Biochemist: The target is an SH3b domain-containing protein from Eubacteriales, possibly just one domain of it: MDENKKSLTGVVVNCMNLNVRKDPTQASRSLGIISSDAVVKVCDDESVSGFYKVKTGDGISGYCMSEFIKLC

The starting design is a 73-residue minibinder: MSKEEREELKEYLDVYLEDFYFMLEAKEFIEKNGVSEKEVREFFENNLEKYIKPDMSAKKMLGIVEDWVKSKQ

Predicted starting complex, target first:
């Protein structure tokens, strides 16, 4: 497998908990909450301004505010 | 605004405050300045129409709280 076929890796920072939203807006339904230092896959090609599209270790796919995700 | 509109904005406020209180920068600011979570909620509840909008973010909310706290000093 090569890295061209994988998403970026990100880590939850600057907050204690982070909502994973259904849509790239803060008012969208939360699909779940992940903790500080949680590791996620970031789908850069589906990300929008202010939100990263992520996939959590628990299998949740949704949007997180980008200011709380540090790309590795 | 109507009673129904006020309750709708308060529901949005609940959502926005959850993310706000998750934010480390906001928590540090509130603690450093001696502002309670109750005071922050009351401030926004008294200013719902002015600030509670669909494009609110945790960062925007922090800026509003910072300005408010500075105005009290």
């Amino acid at each position: 497998m090569d890295e061209n076929k994988k998403s970026l890796t990100g880590v939850v920072v600057n907050c204690m908990n982070l909502n994973v939203r259904k849509d790239p807006t803060q008012a969208s339904r939360s699909l779940g909450i992940i903790s500080s230092d949680a590791v996620v896959k970031v789908c850069d090609d589906e990300s929008v301004s202010g939100f990263y599209k992520v996939k959590t270790g628990d299998g949740i796919s949704g949007y997180c505010m980008s200011e709380f995700i540090k790309l590795c | 605004m109507s009673k129904e509109e006020r309750e709708e904005l308060k529901e949005y406020l609940d959502v926005y405050l959850e993310d706000f209180y998750f934010m480390l920068e906001a928590k540090e600011f509130i603690e450093k300045n001696g502002v309670s979570e109750k005071e922050v909620r009351e401030f926004f509840e008294n200013n719902l129409e002015k600030y509670i909008k669909p494009d609110m973010s945790a960062k925007k909310m922090l800026g509003i709280v910072e300005d408010w706290v500075k105005s009290k000093q």

Where does it sit?

Structural biologist: On a site formed by target strands, including N17, N19, R21, I33 and M65, and loops carrying N14 to M16, P24 to A27, E67 and F68. All structures and outcomes here are computed, with none measured by experiment. Each step edits the parent sequence, meaning the best binder so far.

Biochemist: Step 1 is E18D/F22I, in helix 1. E18 hydrogen-bonds to target N19, while F22 lies against target N17 and I33 and pairs backbones with M16. What happens?

Structural biologist: It comes out behind in the prediction, with no reliable placement on the target. Aspartate may fall short of N19, and isoleucine lacks the flat ring, but without a pose such reasons are guesses.

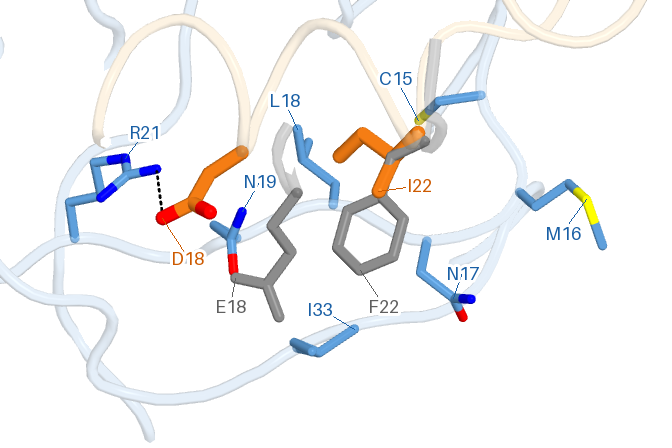
E18D/F22I near target N17, N19 and I33, with old side chains gray, new ones orange and target residues blue. The close-ups each come from a single predicted structure, whose polar contacts are dashed; a bond that most other predictions lack is treated as absent in the text.

Biochemist: Step 2, E18A/A58G, changes E18 along with A58, which grazes target Q26 from helix 4.

Structural biologist: This is less likely to bind, by the model, and its position is uncertain. Alanine cannot make glutamate's hydrogen bond, and glycine may loosen the helix.

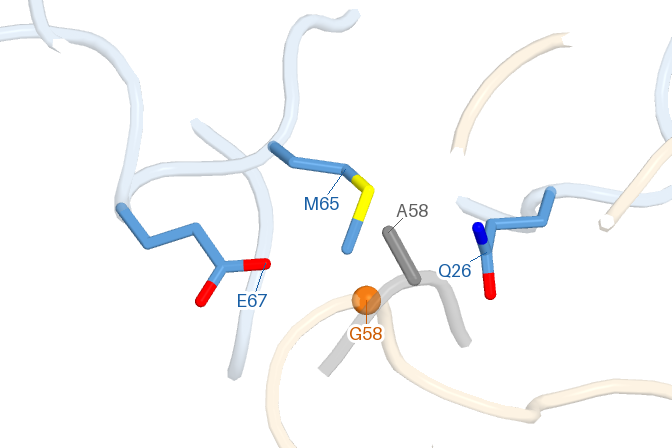
A58G beside target Q26, M65 and E67.

Biochemist: Step 3 is F22H/L24I. L24, in helix 2, rests on target N14 and C15 and shares a backbone hydrogen bond with N14.

Structural biologist: The prediction puts it behind and cannot settle its pose. Histidine is more polar than phenylalanine, and isoleucine's branching might crowd the backbone pairing.

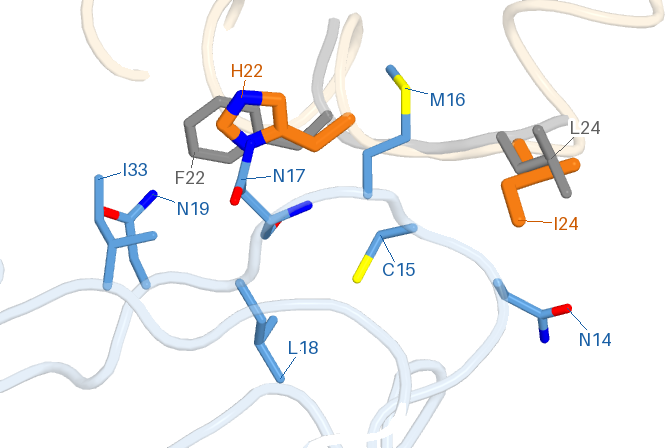
F22H/L24I near target N14, C15, N17 and I33.

Biochemist: And step 4, D19F/F22Y? From helix 1, D19 hydrogen-bonds to target N19 and Q26, forms a salt bridge with R21, and touches M65.

Structural biologist: By the model, it is less likely to bind, with no dependable arrangement. Phenylalanine supplies neither the charge nor the hydrogen bonds, though the tyrosine could also contribute.

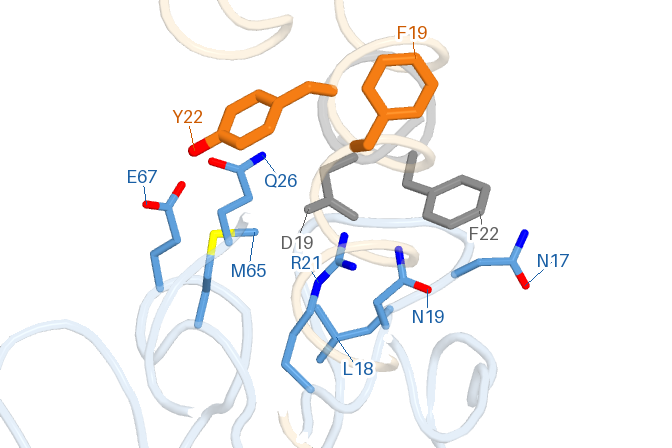
D19F/F22Y overlaid on the parent pose, near target N19, R21 and Q26.

Biochemist: Step 5 pairs F22Y with Y16L. Y16, in helix 1, leans on target Q26.

Structural biologist: It falls behind in the prediction, its contacts unresolved. Perhaps the added hydroxyl at position 22 fits poorly near target I33.

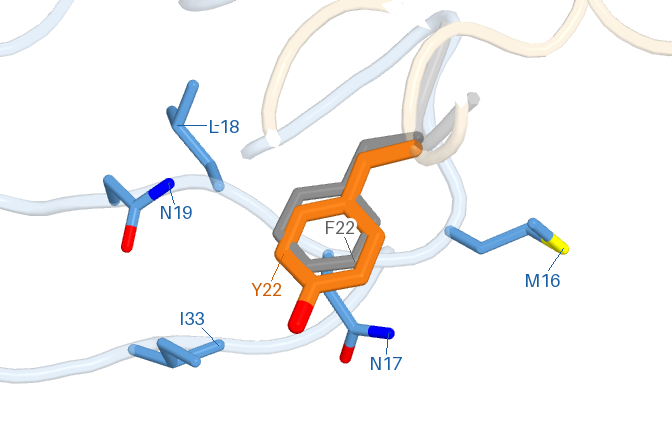
F22Y beside target M16, N17 and I33.

Biochemist: Step 6 is L24P/S57D, changing the backbone partner of target N14 and a loop serine that brushes target Q26.

Structural biologist: The model finds it less likely to bind and cannot place it securely. Proline has no amide hydrogen and restricts the backbone, which could disrupt the pairing with N14.

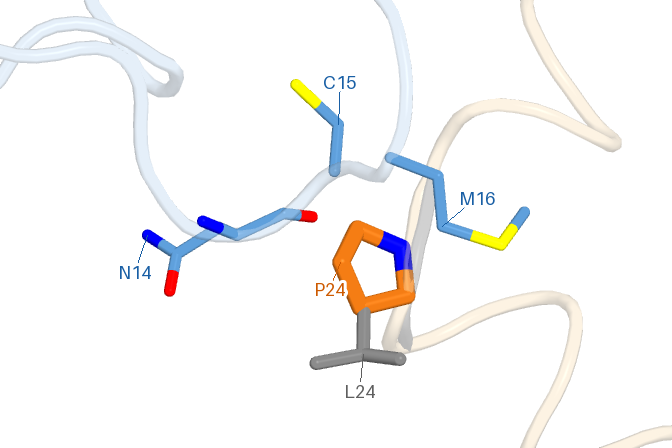
L24P superimposed on the parent pose, beside target N14, C15 and M16.

Biochemist: What about step 7, D19Y/M23L? M23 sits in a loop, against target F68.

Structural biologist: That comes out behind, without a trustworthy predicted pose. Leucine stays hydrophobic, so I suspect the loss of aspartate's polar contacts more.

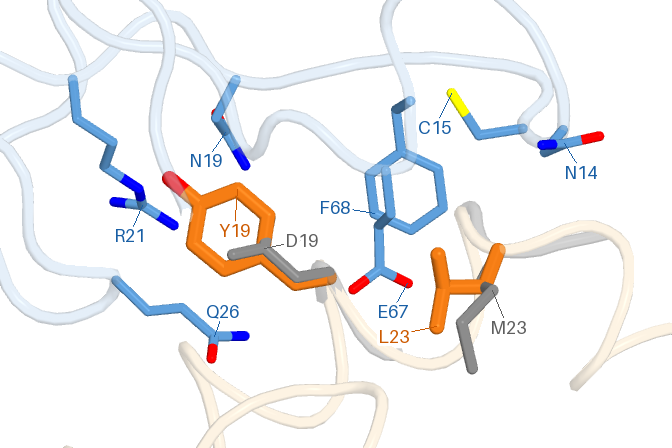
D19Y/M23L laid onto the parent pose, near target N19, R21 and F68.

Biochemist: Step 8 is K27I/A58Y. K27, in helix 2, lies against target M16, and A58 is near target Q26.

Structural biologist: Binding is less likely, by the model, and no clear docking emerges. Tyrosine may be too bulky, or isoleucine may lack lysine's reach.

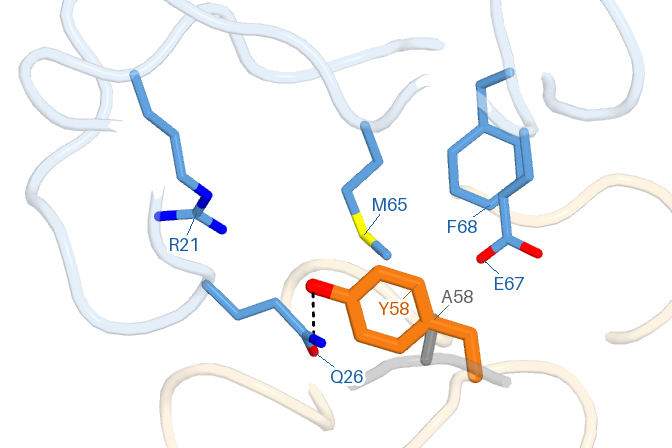
A58Y near target Q26, M65, E67 and F68.

Biochemist: Step 9, F22H/A58L, revisits the ring on target I33 and that same alanine.

Structural biologist: It ends up behind in the prediction, with its placement in doubt. Either a polar ring at 22 or extra bulk at 58 could be responsible.

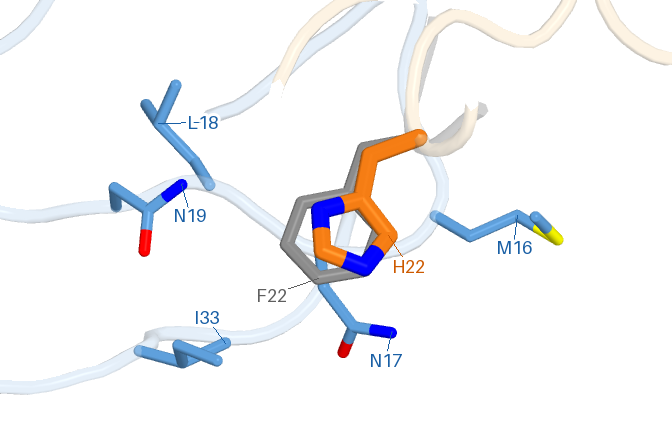
F22H beside target M16, N17 and I33.

Biochemist: Step 10 is E18R/L24A, at the contacts with target N19 and with target N14 and C15.

Structural biologist: It is less likely to bind, by the model, which offers no firm pose. Arginine might repel target R21, while alanine leaves little side chain for packing.

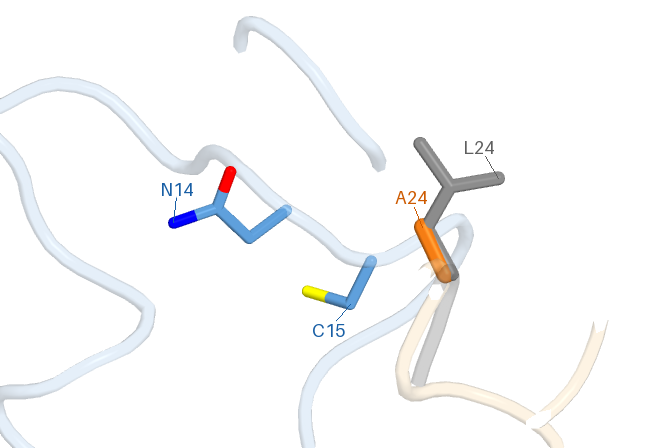
L24A overlaid on the parent pose, beside target N14 and C15.

Biochemist: Step 11 is D19W/K59R. D19 pairs with target R21, and K59, in helix 4, skims target E67.

Structural biologist: This comes out behind, and its predicted position is unreliable. Every aromatic tried at 19 has fared this way, suggesting the spot suits a small acid, although each came with another edit.

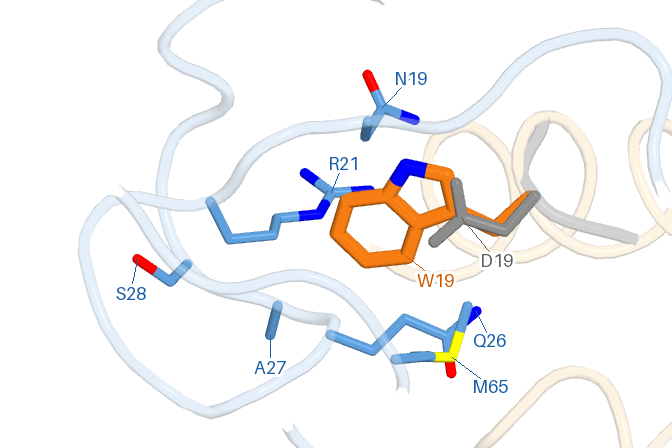
D19W laid onto the parent pose, near target N19, R21 and Q26.

Biochemist: Step 12 is V15A/L24M. V15, in helix 1, lightly touches target R21, Q26 and A27, while L24 covers target N14 and C15.

Structural biologist: It comes out far ahead in the prediction and becomes the parent sequence. M24 keeps leucine's contacts and also reaches target M16. A15 only grazes target R21 and Q26, and binder D19 stops packing against Q26. Flexible methionine and smaller alanine may help the binder settle, but neither can be credited alone.

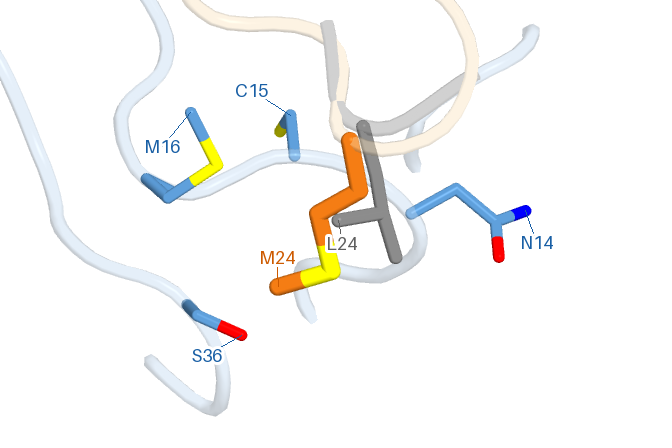
L24M beside target N14, C15 and M16.

Biochemist: Step 13, Y16A/M23S, replaces the side chains resting on target Q26 and F68.

Structural biologist: This is more likely to bind, by the model, so both edits carry forward. S23 still meets F68, while A16 hardly reaches Q26. Binder A15 now packs against Q26, and binder D55 packs against and hydrogen-bonds to target T25. Binder Y12 leaves target A27, and E18 loses its bond to target N19. Smaller side chains may let the binder shift toward T25.

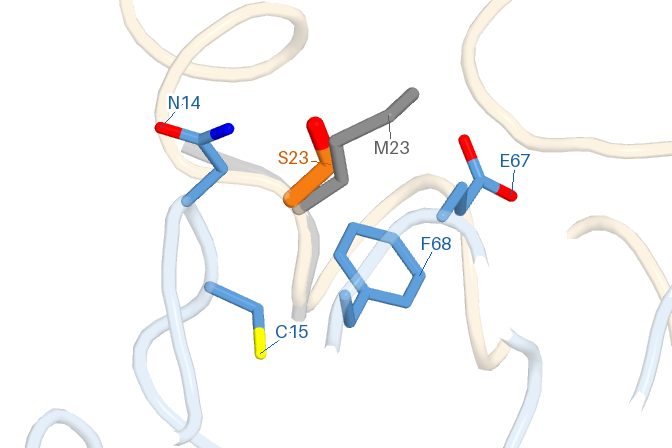
M23S near target N14, E67 and F68.

Biochemist: Step 14 is E18G/D55E. E18 now forms a salt bridge with target R21. Loop residue D55 rests on target T25 and F51, hydrogen-bonding to T25 and the Q26 backbone.

Structural biologist: The prediction puts it far behind. G18 has no lasting contact. E55 lies against T25 and Q26 and keeps the bond to the Q26 backbone, but loses F51 and the T25 hydrogen bond. Binder E25 gains a bond to target N14. The missing salt bridge, a looser helix or an overlong acid could each be costly.

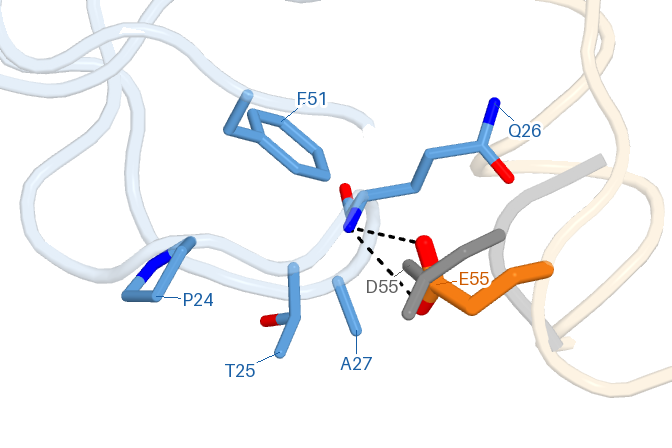
D55E beside target T25, Q26 and F51.

Biochemist: Step 15, A15V/M24L, restores two starting residues. A15 currently contacts target Q26, and M24 spans target N14 to M16.

Structural biologist: It comes out about level in the prediction, so the parent sequence stays. Both replacements keep those contacts, and binder E18 regains its bond to target N19. Leucine now reaches M16 too, so the benefit in step 12 may depend on the surrounding sequence.

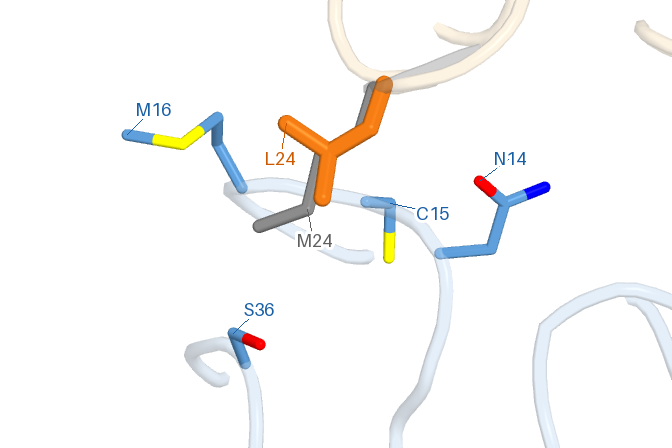
M24L beside target N14, C15 and M16.

Biochemist: Step 16 is F22Y/S57H. F22 still lies on target N17 and I33, and S57 now brushes target M65 and E67.

Structural biologist: It is far less likely to bind, by the model, with no credible pose. Every variant with Y22 has lost ground, which casts suspicion on the hydroxyl without clearing the histidine.

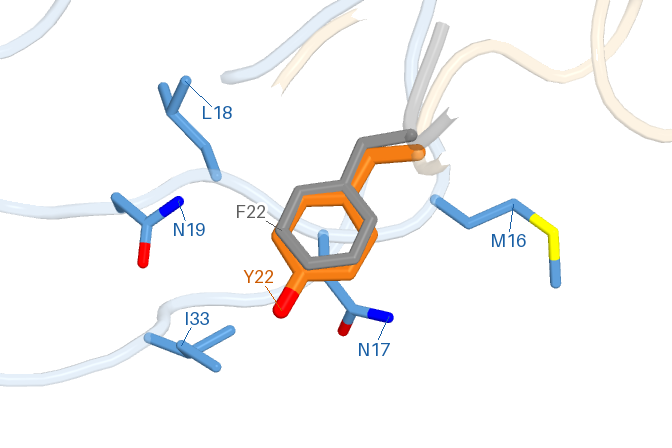
F22Y near target N17, N19 and I33.

Biochemist: Step 17 is E25S/M56I. E25, in helix 2, has a glancing contact with target N14, and loop residue M56 hydrogen-bonds through its backbone to target Q26.

Structural biologist: The pair comes out ahead in the prediction and joins the parent sequence. S25 hydrogen-bonds to N14 through both backbone and side chain, while I56 keeps the bond to Q26. Short, polar serine plausibly suits the asparagine, though isoleucine might help by stiffening the loop.

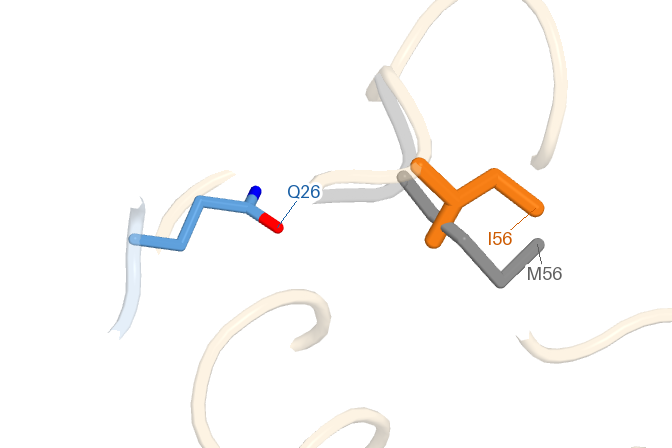
M56I beside target Q26.

Biochemist: Step 18 is Y21F/F22S. Y21, in helix 1, just reaches target M16, and F22 pairs backbones with M16 and rests on target N17.

Structural biologist: It comes out far behind in the prediction. F21 makes no persistent contact, and S22 keeps the backbone bond but loses the packing, although binder E18 bonds to target N19 again. The backbone bond alone seems insufficient, but the edit at 21 may also matter.

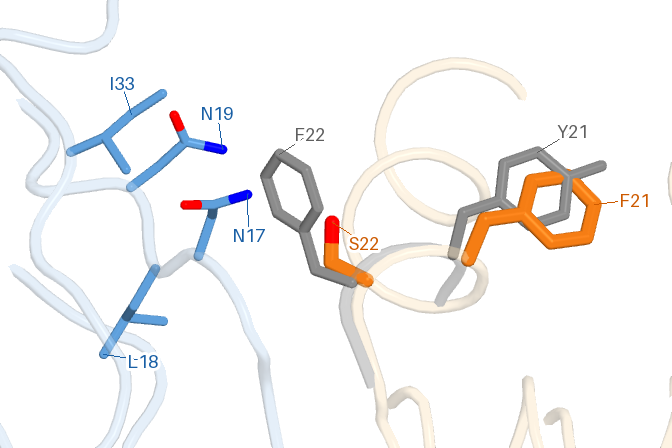
Y21F/F22S near target N17, N19 and I33.

Biochemist: Which design is best overall?

Structural biologist: The one from step 17, carrying V15A/Y16A/M23S/L24M/E25S/M56I. It is far more likely to bind than the start, by the model, and its interface is confidently predicted: MSKEEREELKEYLDAALEDFYFSMSAKEFIEKNGVSEKEVREFFENNLEKYIKPDISAKKMLGIVEDWVKSKQ

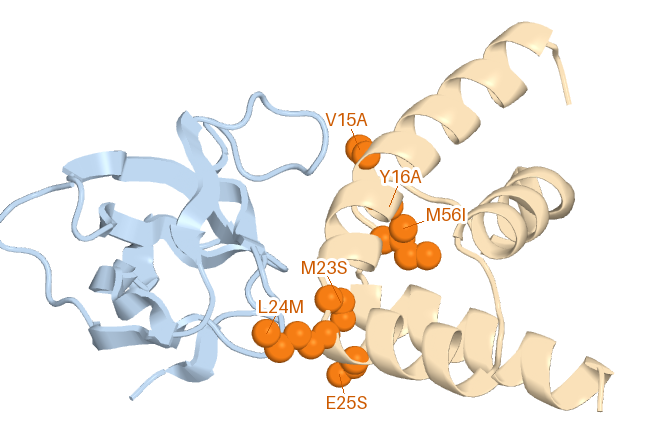
The final complex, with the target pale blue, the binder pale orange and side chains that differ from the start as orange spheres.

Biochemist: So what does this target want from a binder?

Structural biologist: The predictions favor backbone hydrogen bonds supported by well-fitted side chains. Binder positions 22 and 24 pair with the backbones of target M16 and N14. They favor phenylalanine at 22 against target N17, methionine or leucine at 24, and serine at 25 bonding to N14.

Acids are favored at three binder positions: E18 for target R21, D19 for target Q26 and M65, and D55 for target T25, Q26 and F51. The binder's backbone also bonds to target Q26 from position 56, and to target E67 from 58 and 59. Small residues suit binder positions 16, 23 and 58, the latter two meeting target F68.

The predictions argue against aromatics at 19, replacing F22 or A58, proline, alanine or isoleucine at 24, and changing E18 or lengthening D55. Since every edit came in a pair, these single-position preferences remain inferences.